The target is the zinc-finger domain-containing protein of an IS204/IS1001/IS1096/IS1165 transposase from Actinomycetes. The site lay mostly on its strands, a surface crowded with arginines, and the starting design was a helical minibinder of 69 residues.

Target sequence: MSNATFSPPDLDVFYGLDGLGLTATGQRVEIDRAILDCRVLVADRWCHRCGRAGVPRGTVTRTIVHVPVGWRPTMLQVRVRRYRCADCRTVWRQDTTTAAAARTKLSRDAVYGSSQMRV

Starting design: SRAEREFERFLADNLERYVDELASNPDPDEYQDRFADRVTDRFASVPSEEYERVYDDFEREAQRRLRAR

Co-folded model of the target and the binder:
Amino acid sequence: MSNATFSPPDLDVFYGLDGLGLTATGQRVEIDRAILDCRVLVADRWCHRCGRAGVPRGTVTRTIVHVPVGWRPTMLQVRVRRYRCADCRTVWRQDTTTAAAARTKLSRDAVYGSSQMRV
Amino acid sequence: SRAEREFERFLADNLERYVDELASNPDPDEYQDRFADRVTDRFASVPSEEYERVYDDFEREAQRRLRAR
């Protein structure tokens, strides 16, 4: 490995992503923040209504504010796969509530830390 | 295909509005889901591989524009 500088660290461990049900697919470190590209670990591909496999219908991005890590504010950009059932037309997406409650911008870890910092 | 070209054109025509909504909507995740639901319903005939490629390019570009603001 002539010009390799280093192996990337295990981003899942460094950022605590396993407890959020996420895995890192990339990282961008800016001067004042880190941005982590993530995907959801649980596939959620089976239709809850009829039990058939869902047909993938692209991804959407959910942006979640995480705790600062390594002295940097940290943002998670989570790619969430969407599905449509060919039989019953039900549409759903991978569940992200382990990472952040519905309709919140803060990860579950960031909610805990935000409460502590209010003191 | 014709369906794929129409799909690509539809997304391209809506990209700026989509980014504007993500930037200004009080519940941007809900808007994003409703837009994605509408597109999924309208373009259900597009095969999954082509749908995934086209929609993912759209979403990636939208996120890039949103960050640039």

The binder's second and third helices lay along the target strand running from V55 to R62, with target R79, R82, R84 and R93 nearby. None of these binders was made or assayed, so every structure and binding effect here is a prediction.

The first trial was E52->D in helix 3, where the glutamate had rested against target P56 and G58 and hydrogen-bonded to the backbone of R57 and G58. The substitution was predicted to stabilize the complex and was carried forward. The aspartate kept the G58 bond and formed a salt bridge with target R81. A shorter side chain probably fitted better this close to the strand.

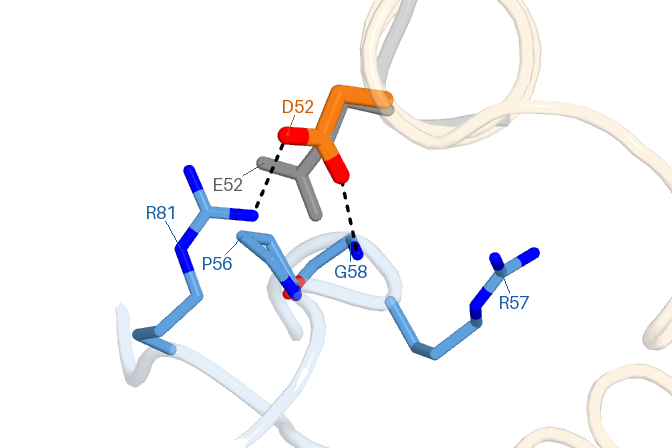
E52->D beside target P56, R57, G58 and R81, with the old side chain gray, the new one orange and target residues blue. In every panel, a dashed line is a polar contact in that particular model; only those that persist from model to model count as bonds in the text.

Next came Q32->N in helix 2. The glutamine had lain against target V60 and hydrogen-bonded to the backbone of T61. The variant scored far below the best design so far. Asparagine still touched V60 but lost the T61 bond, presumably because its amide, one carbon shorter, could not reach. Binder D56 also lost its bond to the backbone of target T59.

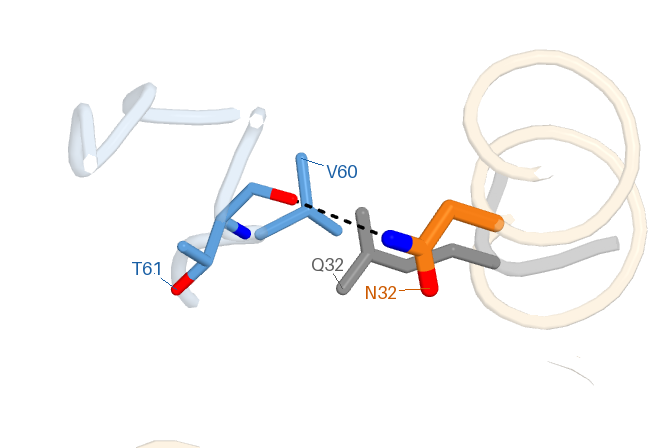
Q32->N with target V60 and T61.

Y51->L replaced a helix 3 ring that had covered target R57 and G58. The calculation strongly disfavored it. Leucine touched only R57, and the backbone bonds from binder V46 to target R57 and from binder D56 to target T59 disappeared. A broad, flat ring may have been needed to seat this end of the binder.

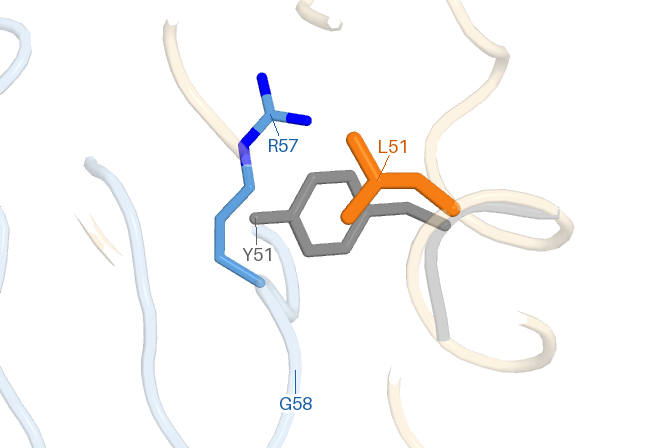
Y51->L with target R57 and G58.

The following trial combined S45->P, at a loop position with no steady target contact, and Y55->M, where the tyrosine had leaned on target G58. The pair ranked lower. Neither new residue held a contact, and binder D56 again lost its backbone bond to target T59. Either the missing ring or a stiffer loop could have been responsible.

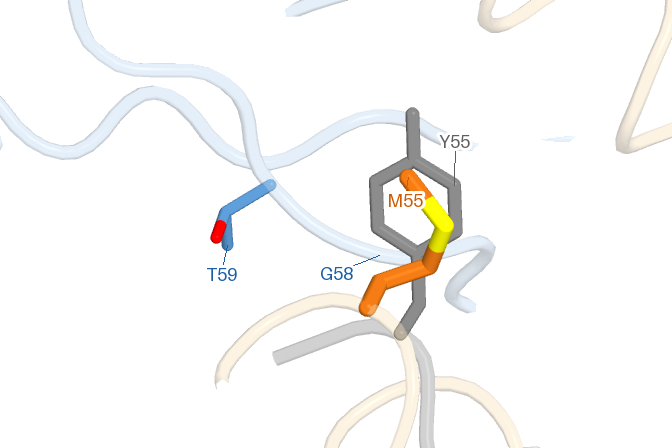
Y55->M with target G58 and T59.

T40->D and E59->Q were then made together. The threonine had touched target R57 and R84, while the glutamate had met target V60 and hydrogen-bonded to the side chain and backbone of T61. This design scored above the best design so far and replaced it. D40 formed salt bridges with R57 and R84 and a backbone hydrogen bond to R84, and Q59 kept V60 and the T61 side chain. A carboxylate between arginines was the natural explanation, although neither substitution was tried alone.

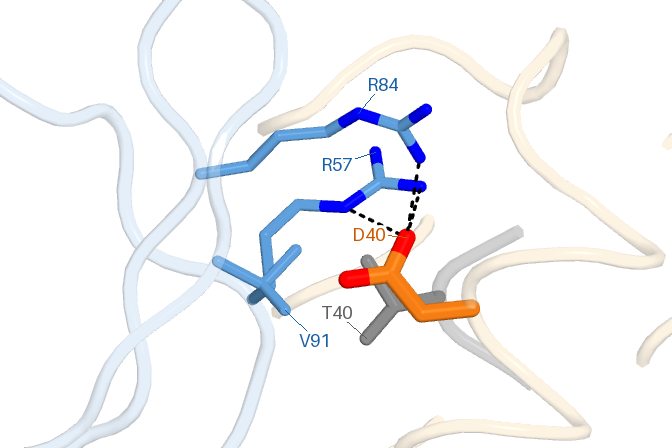
T40->D with target R57, R84 and V91.

Y51->F removed the hydroxyl from the tyrosine lying against target R57. The ranking was essentially unchanged, and tyrosine stayed. Phenylalanine made the same contact. Set beside the leucine result, this suggested that the aromatic ring mattered and the hydroxyl did not.

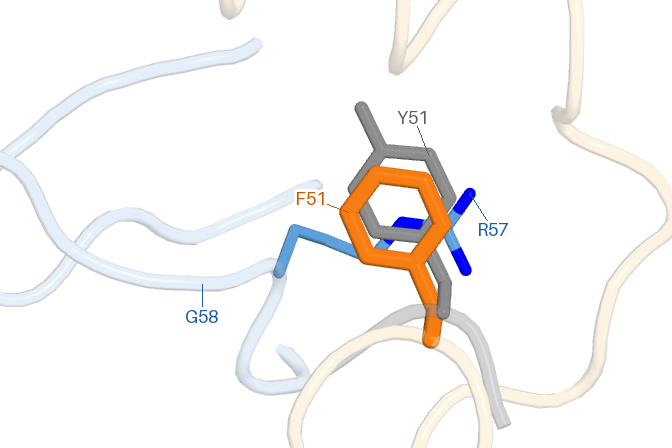
Y51->F with target R57 and G58.

A44->L was paired with D52->N. The loop alanine had only grazed target R57 and R84, and the aspartate had touched target P56 and bonded to the G58 backbone. The variant scored about level and was not kept. Leucine reached R84, and asparagine hydrogen-bonded to target R81 and the backbone from P56 to G58. Losses elsewhere, including the salt bridge from binder D56 to target R79, may have offset these gains.

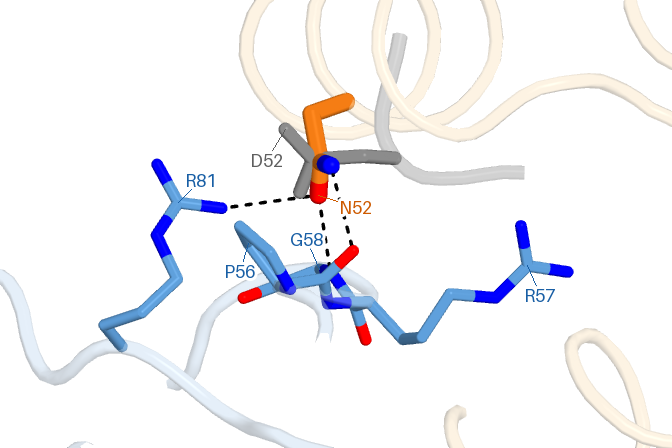
D52->N with target P56, R57, G58 and R81.

The next pair was F43->R and R67->Q. The backbone of F43 had hydrogen-bonded to target R57, and R67 had sat against the like-charged target R28. Together they were predicted to destabilize the complex severely. The binder shifted, Q67 bonded to target R33, and R43 stood close to R57, which lost its bonds to the binder backbone at 43 and 46. Repulsion there was a plausible cause, though the two effects could not be separated.

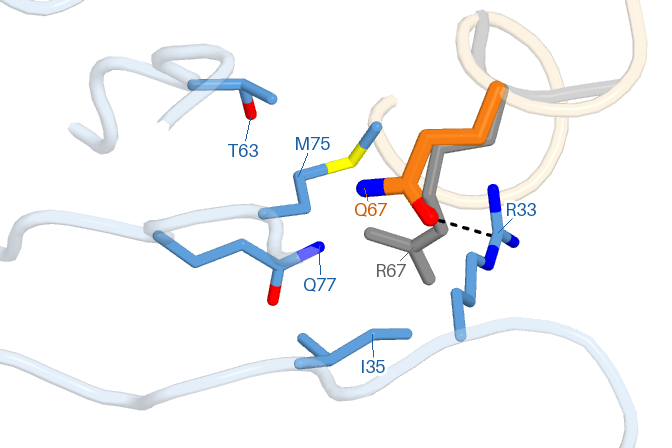
R67->Q with target R33, I35, T63, M75 and Q77, the old binder laid onto the new pose.

E30->M and A44->M altered two peripheral residues, the first just brushing target R103 and the second target R57 and R84. The calculation had no real preference, so neither was adopted. M30 remained marginal, while M44 lay against target R84 and R89. As with leucine, extra contact at 44 brought no evident benefit.

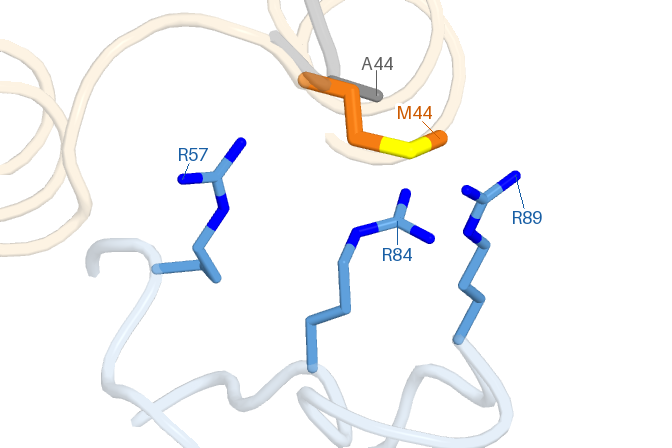
A44->M with target R57, R84 and R89.

D37->S came with P47->N. The aspartate had formed a salt bridge with target R82, and the loop proline had hardly touched target R57. This combination ranked below the best design so far. Serine offered R82 only a neutral hydrogen bond, N47 stayed at the fringe, and binder Q59 lost its bond to target T61. The missing charge probably hurt, but removing the proline may also have loosened the loop.

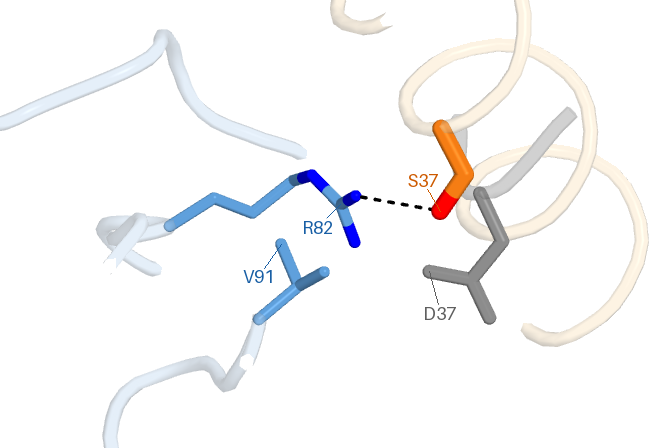
D37->S with target R82 and V91.

Q32->E put a charge on the side chain that met target V60 and the T61 backbone. It was disfavored by the calculation. Glutamate kept those contacts and added a salt bridge with target R62, yet binder D33 traded target R82 for R62, and binder Q59 let go of V60 and T61. The added acid seemed to disturb its neighbors, so this position apparently needed glutamine's neutrality as well as its length.

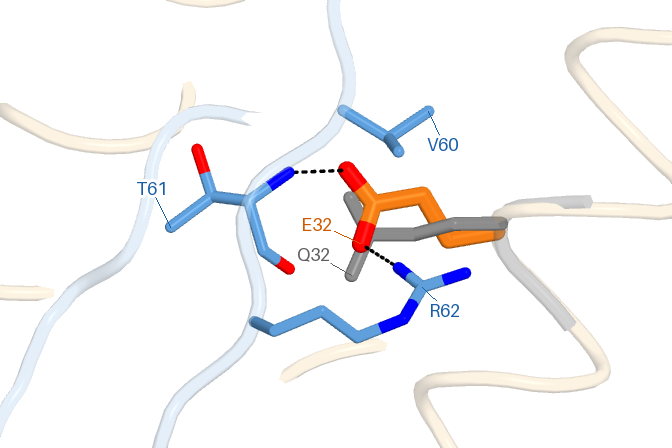
Q32->E with target V60, T61 and R62.

D52->I exchanged the aspartate at target P56 and G58 for a hydrophobic residue. The design ranked about the same, and aspartate was retained. Isoleucine lost the G58 hydrogen bond but nestled against target P56, R57 and R81. Charge was evidently dispensable here. What aspartate, asparagine and isoleucine shared was a shorter reach than the original glutamate.

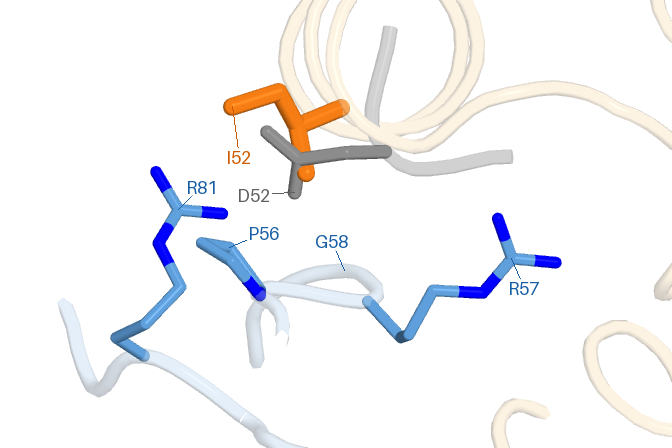
D52->I with target P56, R57, G58 and R81.

A44->L returned, this time with R67->M. The alanine had been at the edge of target R57 and R84, and the arginine against target R28. The predicted stability hardly moved, and the pair was set aside. Leucine again met R84, and methionine settled against target I35, M75 and Q77. Relieving the like-charge contact gave no net gain, perhaps because it had cost little at the end of the helix.

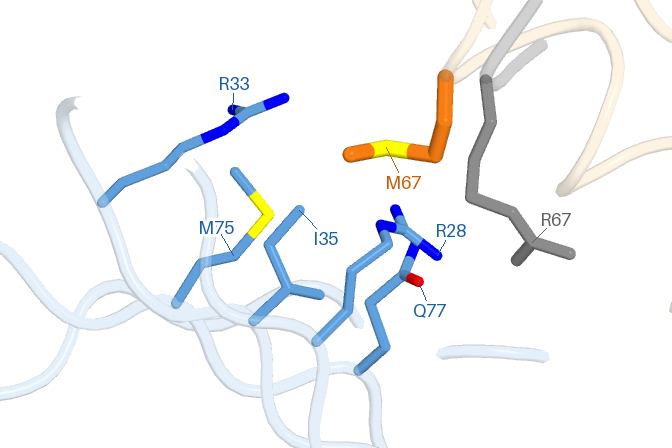
R67->M with target R28, R33, I35, M75 and Q77.

In the trial of D33->N and Y55->K, the aspartate had been bridging target R82 and R93, and the tyrosine touching target G58. The result scored on a par with the best design so far, which stood. N33 hydrogen-bonded to R82 and lay against target V60 and R93, perhaps making up for its lost charge. K55 preserved the G58 contact that methionine had lost, so a ring did not appear essential there.

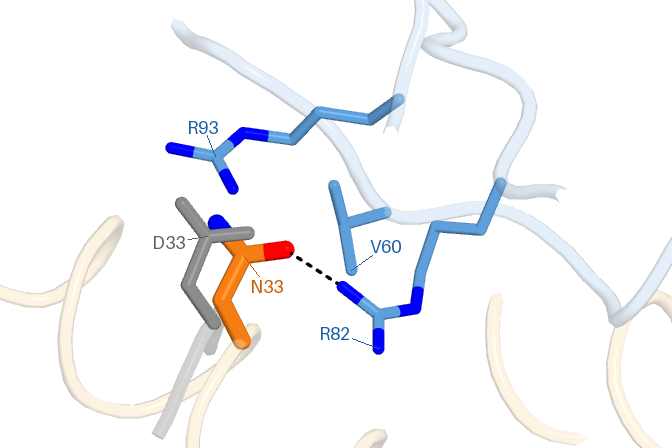
D33->N with target V60, R82 and R93.

S48->R changed a serine at the start of helix 3 that had touched target V55 and hydrogen-bonded to the P56 backbone. It ranked far lower. Arginine merely lay against P56, and the backbone bonds from binder F43 and V46 to target R57 were lost. A bulky, positive side chain probably pushed the loop away from the strand.

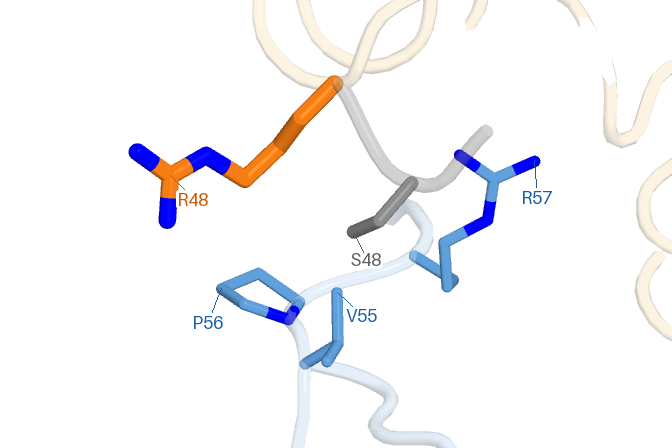
S48->R with target V55, P56 and R57.

D40->K and Q59->R replaced the aspartate bridging target R57 and R84 and the glutamine on target V60 and T61. The calculation disfavored them heavily. It could not place the binder with any confidence, so no new contacts could be read. Adding positive charge opposite so many arginines was the likely problem, though the share of each substitution was unknown.

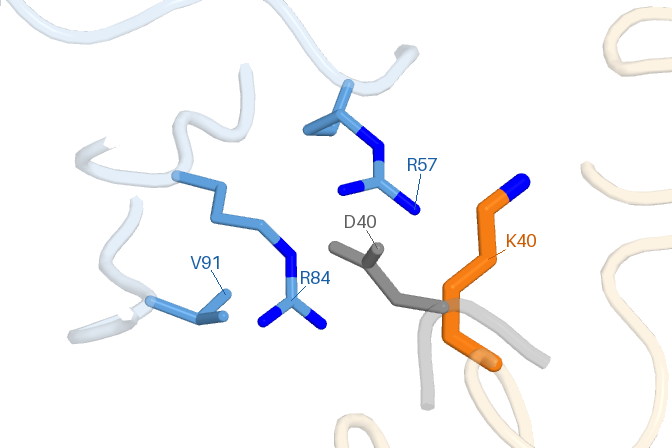
D40->K with target R57, R84 and V91.

F43->A and V46->T altered two residues that had bonded to target R57 through their own backbones. The variant scored below the best design so far. Those bonds survived, but binder S48, D52 and Y55 lost their contacts with target V55, P56 and G58, respectively. The original hydrophobic side chains may have braced the binder's loop and helix 3 from within.

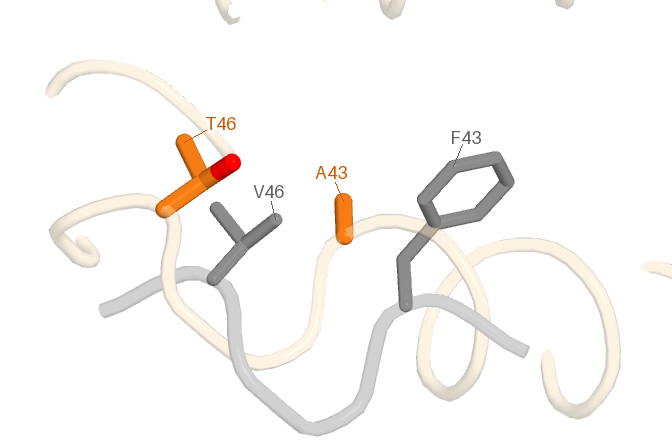
F43->A and V46->T, with no target residue close enough to be drawn.

The best design overall carried T40->D, E52->D and E59->Q. It ranked far above the start, and its interface was predicted with confidence.

Final design: SRAEREFERFLADNLERYVDELASNPDPDEYQDRFADRVDDRFASVPSEEYDRVYDDFQREAQRRLRAR

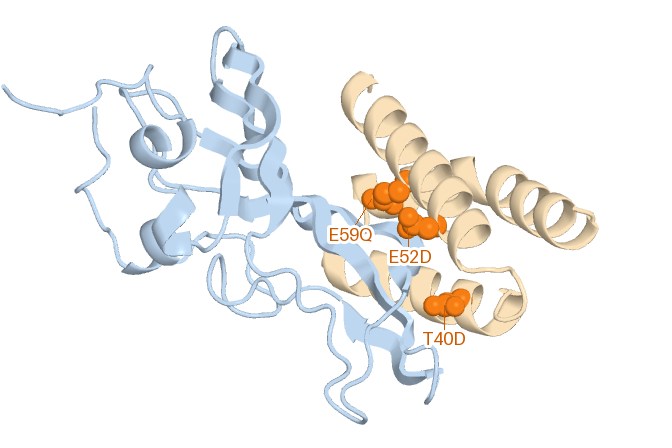
The final complex, with the target pale blue, the binder pale orange and the side chains that differ from the start as orange spheres.

For this target, the predictions favored an acidic helix 2 facing the arginines, with binder D40 between target R57 and R84 and D37 at R82. Binder D29 and D33 completed that face, although asparagine was tolerated at 33 in a paired trial. Along the target strand, they favored glutamine at binder position 32, a small hydrogen-bonding serine at 48, an aromatic ring at 51 and a compact side chain at 52. Binder D56 and Q59 held target T59 and T61, and F43 and V46 were best left in place beside target R57.

The calculation most strongly disfavored designs with new positive charge near target R57, a shortened side chain at binder position 32 or no ring at 51. Extra acid did not help everywhere, as Q32->E showed, and added hydrophobic contact at binder positions 44 and 67 brought no predicted gain.